User: The target is a cupin domain-containing protein from Bacillota.

Target sequence: MTNYNADYYIEKLGLQPHYEGGWYKFIWKTDKEIPKSILGNAYSGDRPSATVIFYLLKAGETSAWHKLRSAEIWFWHAGGSLKMILGGSGKLPNKEKEIILGNKIDKGQQFQAIVPADVWQTSTPCVGEDFVLVSCVVSPGFHVDEFLFPEK

Starting nanobody, numbered sequentially along the chain: QVQLVESGGGLVQAGGSLRLSCAASGFTGSILTMAWYRQAPGKEREWVAAIYILEEDIRYADSVKGRFTISRDNAKNTVYLQMNSLKPEDTAVYYCNVRLGYIGEPSKDYWGQGTQVTVSA

Co-folded model of the target and the binder:
């Protein structure tokens, strides 16, 4: 496979700016929904059981600190390595656990990272990397009502 | 300053149609949700329809499904509500609602001033 740059993927995959930072493309959601009565009070309505996007960060871009009510899986695809920091489940992110996504498995990098429900997260390409392309799966499916930035 | 300008309201006979528009301007953040609400005299404001941008999802209140269609023009930051088969029960002030987000900040709802829709028997 020829090495492509970030702008190639942004154009070819039709990526758009994301509210958290970076670039995304909605790919797919499940046809069946989970009723709010099963999901509970943390959700404002019914949700697909899963949603899937492409997501890309250029050098210097950040997926800003945010929290989802649902779990999220990040799947590495191309580019360089990505540093993800998990910040616990408190009112503000105040605990750090570091995960490196990438393809250098012998150096402890991971192809996948799981962000548990209600855990603060932030991500950026490691220093020196030009970009990172991933897919993100959110289950129960993504909705803006279950997306939170830290309060000031 | 964020501005929401609604138009398209008016008086129409039952069974008729109207198309509401709401143009959003004066912001630098991302539009997350575009929605319509309505409030009939003596009643609470009720949700009618919404477009969830990131989710690529459109939802309707049960009372309007099959009769109303929400759509948007991304280039104009404009949301529309096509209202067909109007009933006297649809008489209300219709409000545009836009939720805006800025990276690292809680999202914020903005509301238009409302446009009157009156459906005569």

All structures and binding effects here are predictions from modelled interfaces, not measurements. What does the binder edit G101E do?

Model: It is predicted to destabilize the complex severely. G101 in CDR3 only grazes target Y19, and with glutamate the binder cannot be placed reliably. The loop may need glycine's small size or flexibility.

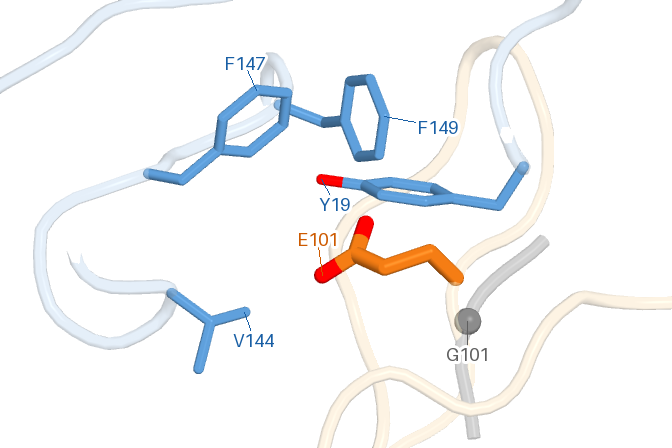
G101E near target Y19, V144, F147 and F149, with the old side chain gray, the new one orange and target residues blue. Only one of the repeated predictions is pictured each time, with dashes for its possible hydrogen bonds; the text counts only contacts that most of the models share.

User: What about L32R with E105F?

Model: Computed binding goes down sharply. L32 in CDR1 rests against target Y19 and V144, while E105 in CDR3 makes a backbone hydrogen bond to Y19. The mutant's placement is uncertain, and neither edit can be blamed alone.

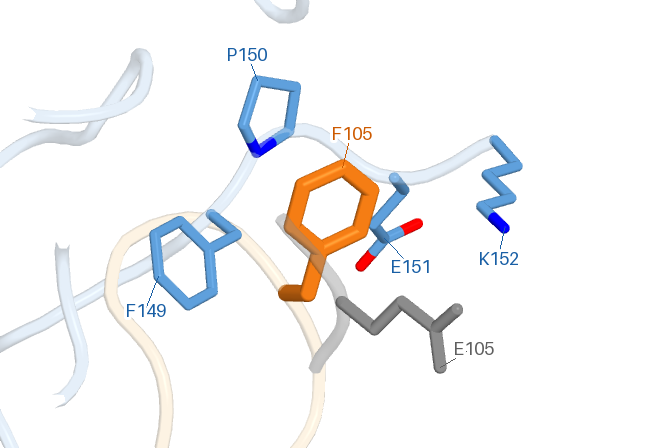
E105F, overlaid on the earlier design's pose, with target F149, P150, E151 and K152.

User: And Y52L with G101R?

Model: The modelled interaction gets much weaker. Y52 in CDR2 lies against target H143, and G101 skims target Y19. No dependable arrangement emerges for the mutant, so losing the ring, replacing the glycine or both could be responsible.

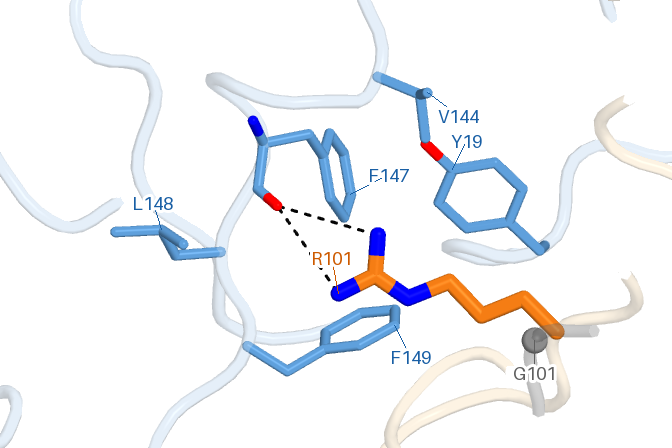
G101R with target Y19, V144, F147, L148 and F149.

User: How does Y52W fare?

Model: The predicted effect is positive, and this mutant becomes the current lead. Tryptophan keeps tyrosine's packing against target H143 and adds a hydrogen bond to it, while binder L54 gains contact with target H18. The indole probably suits this spot by combining a broad face with a hydrogen-bond donor.

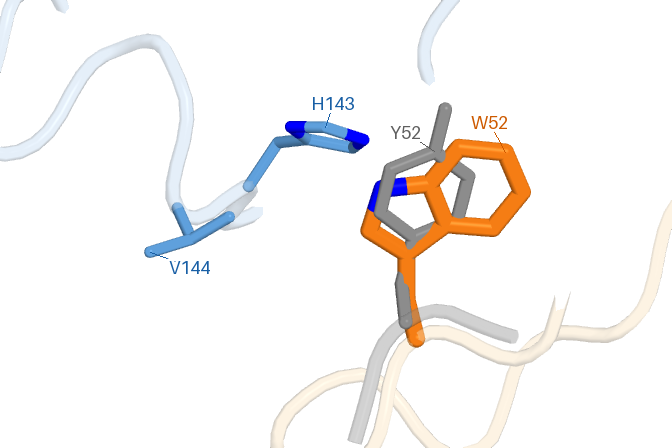
Y52W with target H143 and V144.

User: With W52 in place, what does R99L do?

Model: Computed binding goes down. R99 in CDR3 forms a salt bridge with target D145, whereas leucine leans on target V144. That hydrophobic contact apparently does not make up for what arginine provides.

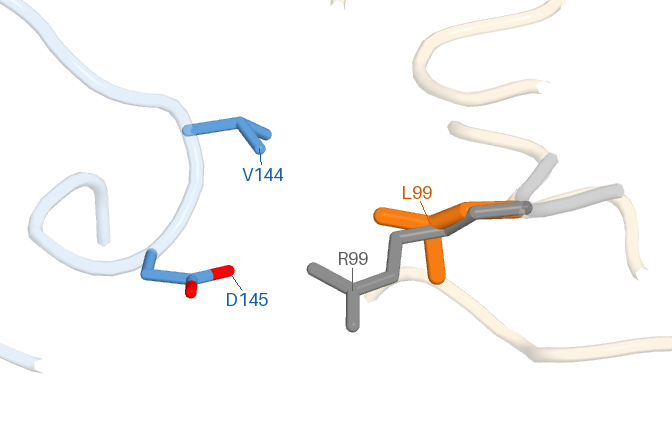
R99L with target V144 and D145.

User: What happens with E56Y and S107F?

Model: The pair is predicted to destabilize the complex greatly. In the current lead, E56 in CDR2 sits against target F26, and S107 in CDR3 brushes target Y19. The added rings might crowd the interface, but the mutant's position is too uncertain to tell.

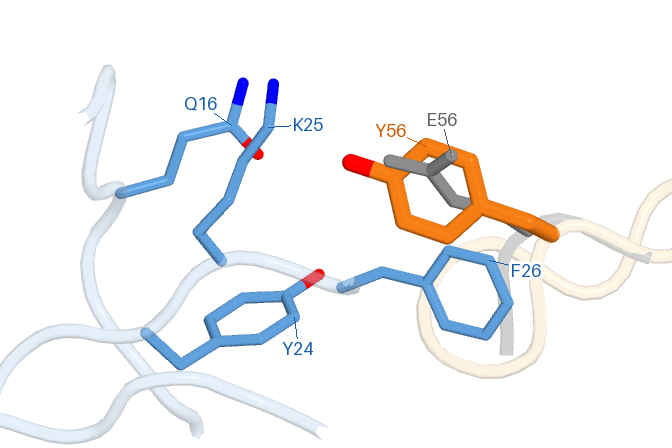
E56Y with target Q16, Y24, K25 and F26.

User: And L54F?

Model: The predicted effect is strongly negative. L54 in CDR2 nestles among target H18, Y24 and F142, and phenylalanine leaves the binder without a trustworthy fit. Despite the aromatic surroundings, a rigid ring may be too large here.

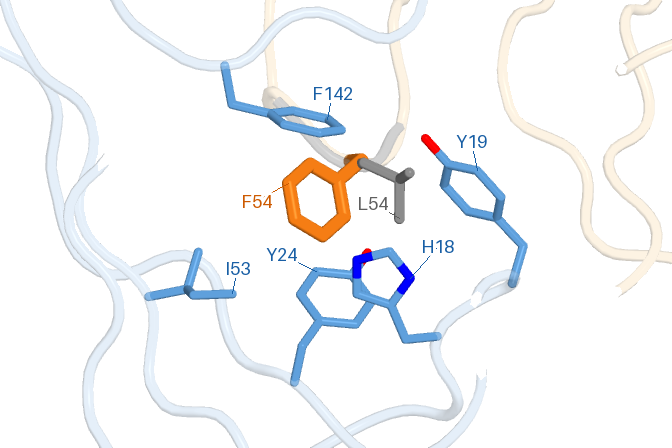
L54F with target H18, Y19, Y24, I53 and F142.

User: What does E55R do?

Model: It makes the modelled interaction far weaker. E55 in CDR2 contacts target F142 and H143 and hydrogen-bonds to the backbone of V144. The mutant has no reliable docked position. Arginine is longer and donates hydrogen bonds where glutamate accepts them, so it probably cannot fill that role.

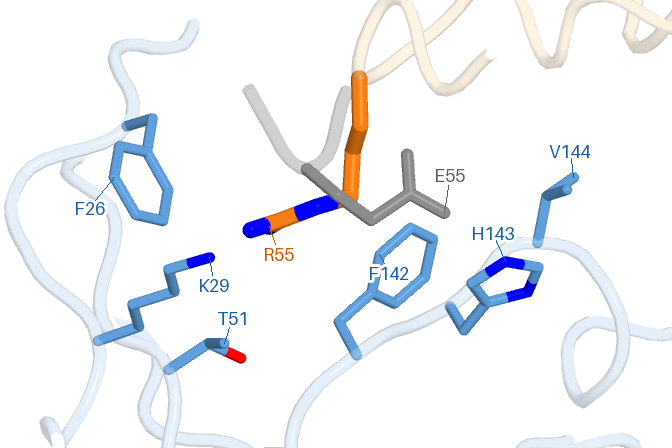
E55R with target F26, K29, T51, F142, H143 and V144.

User: How about D57Y?

Model: Computed binding drops steeply. D57 in CDR2 forms a salt bridge with target K29, while tyrosine makes only glancing contact with target K29 and E33. The lost charge pair is the likely cause.

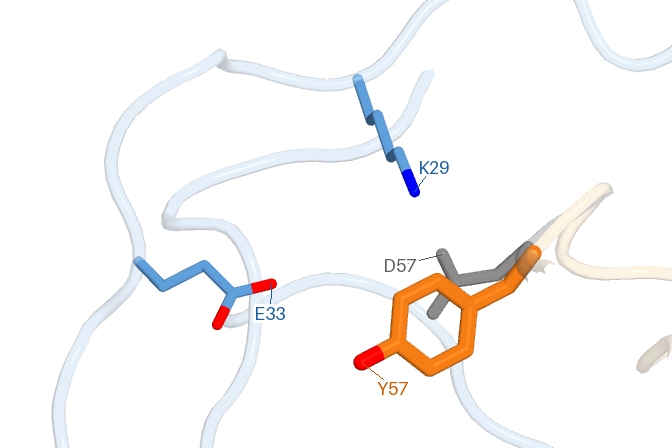
D57Y with target K29 and E33.

User: And G101D?

Model: It is predicted to destabilize the complex heavily. Glycine's faint contact with target Y19 explains little, and the mutant's contacts are uncertain. Aspartate, glutamate and arginine all add both bulk and charge here, so either could be the problem.

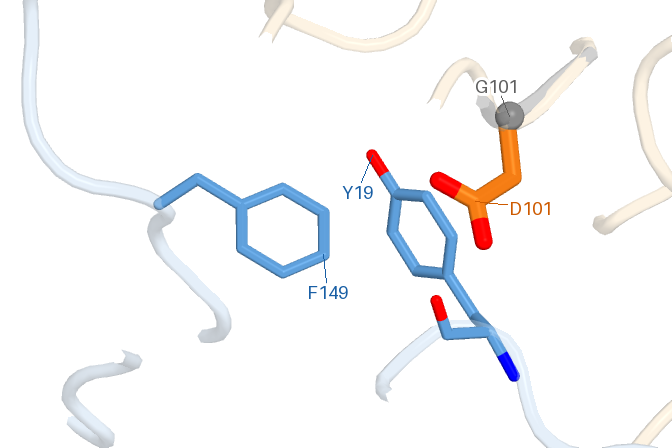
G101D, overlaid on the earlier design's pose, with target Y19 and F149.

User: What about D57E together with R59Y?

Model: The modelled interaction weakens greatly. In CDR2, D57 pairs with target K29, and R59 pairs with target E33 while lying near the like-charged K29. The mutant cannot be positioned with confidence. Glutamate keeps its position's charge but changes the reach, and tyrosine removes a charge; their effects cannot be separated here.

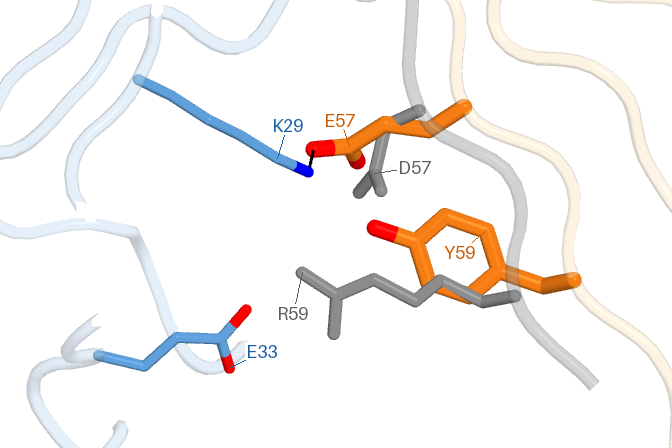
D57E and R59Y with target K29 and E33.

User: What does S30F do?

Model: Computed binding goes up, so F30 joins W52 in the current lead. S30 in CDR1 has no consistent contact with the target, but phenylalanine reaches target P17, H18 and Y19. Those ring-bearing residues plausibly offer a good surface for an aromatic side chain.

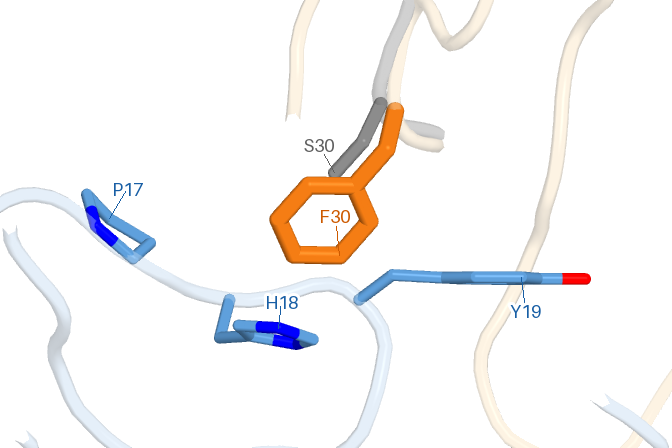
S30F with target P17, H18 and Y19.

User: And R59Y by itself?

Model: Its predicted effect is strongly negative. Arginine's salt bridge to target E33 gives way to a marginal tyrosine contact. With binder D57 unchanged, this suggests that the charge pair matters in its own right.

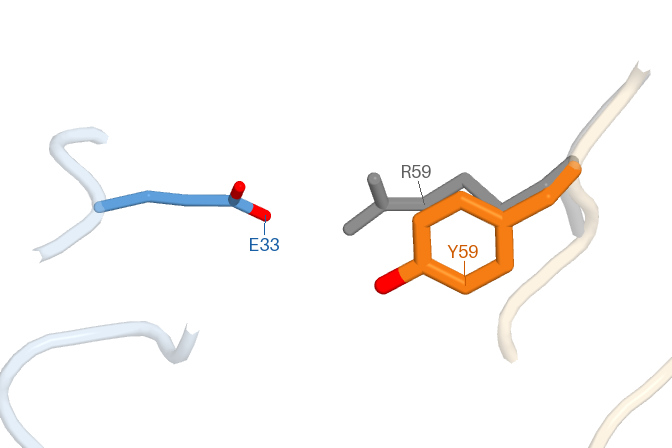
R59Y with target E33.

User: How does L54V fare?

Model: The modelled interaction gets weaker. Valine still meets target Y24 and F142 but trades H18 for Y19. Binder I103 gains contact with target Y19, while binder E105 loses its backbone hydrogen bond there. With phenylalanine also disfavored, leucine seems to have the best-matched shape of the three.

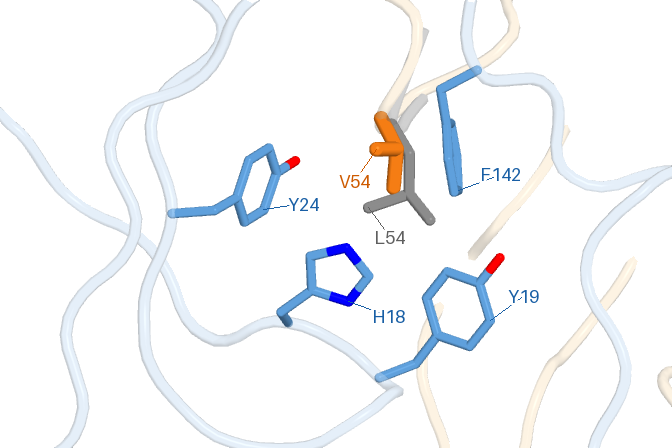
L54V with target H18, Y19, Y24 and F142.

User: What if F30A accompanies L54V?

Model: Computed binding falls a long way. Alanine gives up the contacts with target P17, H18 and Y19, valine keeps only target Y24 and F142, and binder E105 again loses its hydrogen bond. The drop exceeds that of L54V alone, pointing to an added cost from removing the ring.

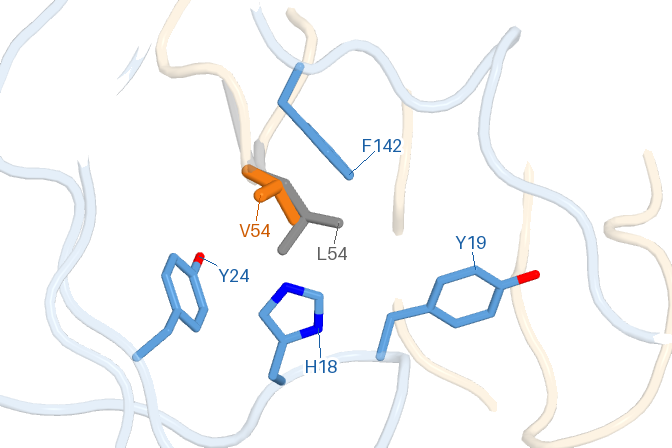
L54V in the double mutant, with target H18, Y19, Y24 and F142.

User: And F30G alone?

Model: It is predicted to destabilize the complex. Glycine has no side chain to cover target P17, H18 and Y19, and those contacts disappear. This supports the idea that phenylalanine helps through direct packing.

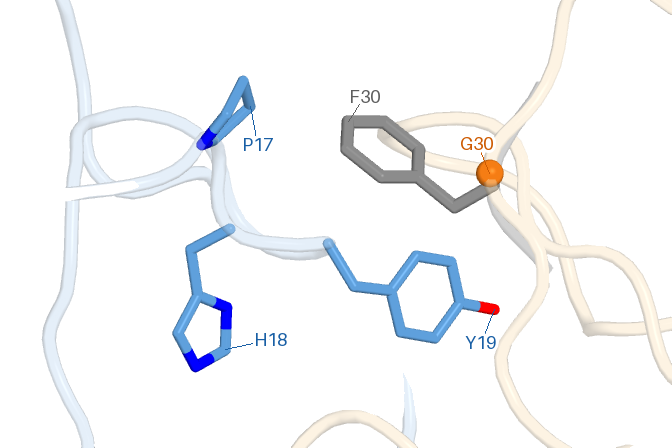
F30G with target P17, H18 and Y19.

User: What about Y102V with S107Q?

Model: The modelled interaction gets stronger, and both CDR3 edits enter the current lead. V102, like tyrosine, hardly meets target Y19 and F149. Where serine only brushes Y19, Q107 rests against it and hydrogen-bonds to the backbone of target V144. Binder E55 also gains contact with V144, and binder I103 with F149. Glutamine's longer reach is a plausible reason, but neither edit is tested alone.

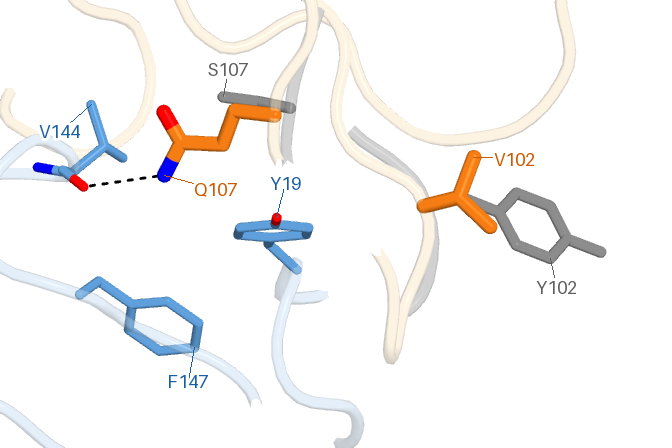
S107Q and Y102V with target Y19, V144 and F147.

User: And T33L with R99K?

Model: Computed binding is essentially unchanged, so the current lead stays. T33 in CDR1 lightly touches target V144, while leucine finds no steady partner. Lysine reduces the salt bridge with target D145 to a faint contact. Binder W52 gains packing against V144 but loses its hydrogen bond to target H143, and binder L54 and E55 lose contact with target H18 and V144, respectively. These losses do not explain the neutral result.

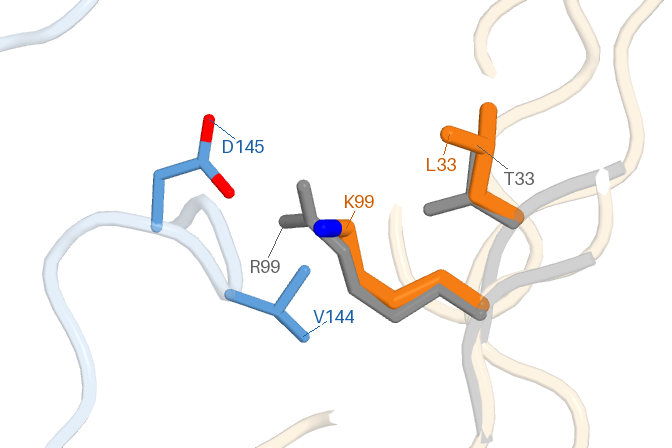
R99K and T33L with target V144 and D145.

User: Which design is best overall?

Model: It is the one carrying S30F, Y52W, Y102V and S107Q. Its predicted binding is far stronger than the starting design's, and its interface is modelled with moderate confidence.

Final sequence: QVQLVESGGGLVQAGGSLRLSCAASGFTGFILTMAWYRQAPGKEREWVAAIWILEEDIRYADSVKGRFTISRDNAKNTVYLQMNSLKPEDTAVYYCNVRLGVIGEPQKDYWGQGTQVTVSA

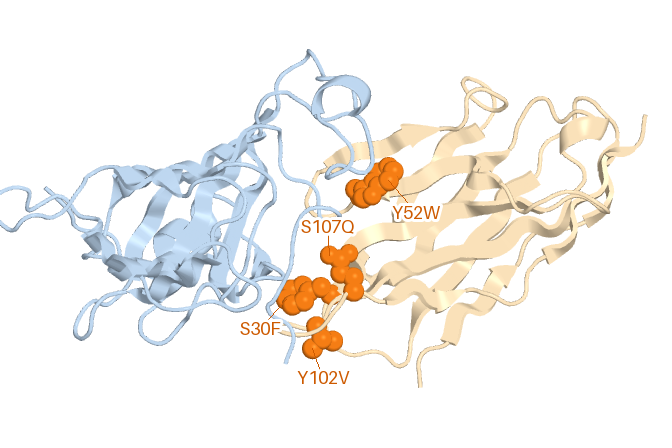
The whole final complex, with the target pale blue, the binder pale orange and side chains that differ from the start as orange spheres.

User: What does this target want from a binder?

Model: The predictions favor aromatic side chains at binder positions 30 and 52: phenylalanine over target P17, H18 and Y19, and tryptophan against target H143. They favor leucine at 54, among target H18, Y24 and F142, and glutamate at 55, bonding to the backbone of target V144. Binder Q107 also reaches that backbone, though its benefit is seen only alongside V102.

Complementary charges are favored too, with binder D57 facing target K29 and binder R59 facing target E33. Near target D145, arginine at 99 does better than leucine, while lysine is tolerated together with T33L. Binder L32, E56, I103 and E105 make further contacts, but their individual needs remain untested.

The predictions argue against a charged replacement for G101, phenylalanine or valine at 54, arginine at 55, tyrosine at 57 or 59, and stripping the ring from position 30.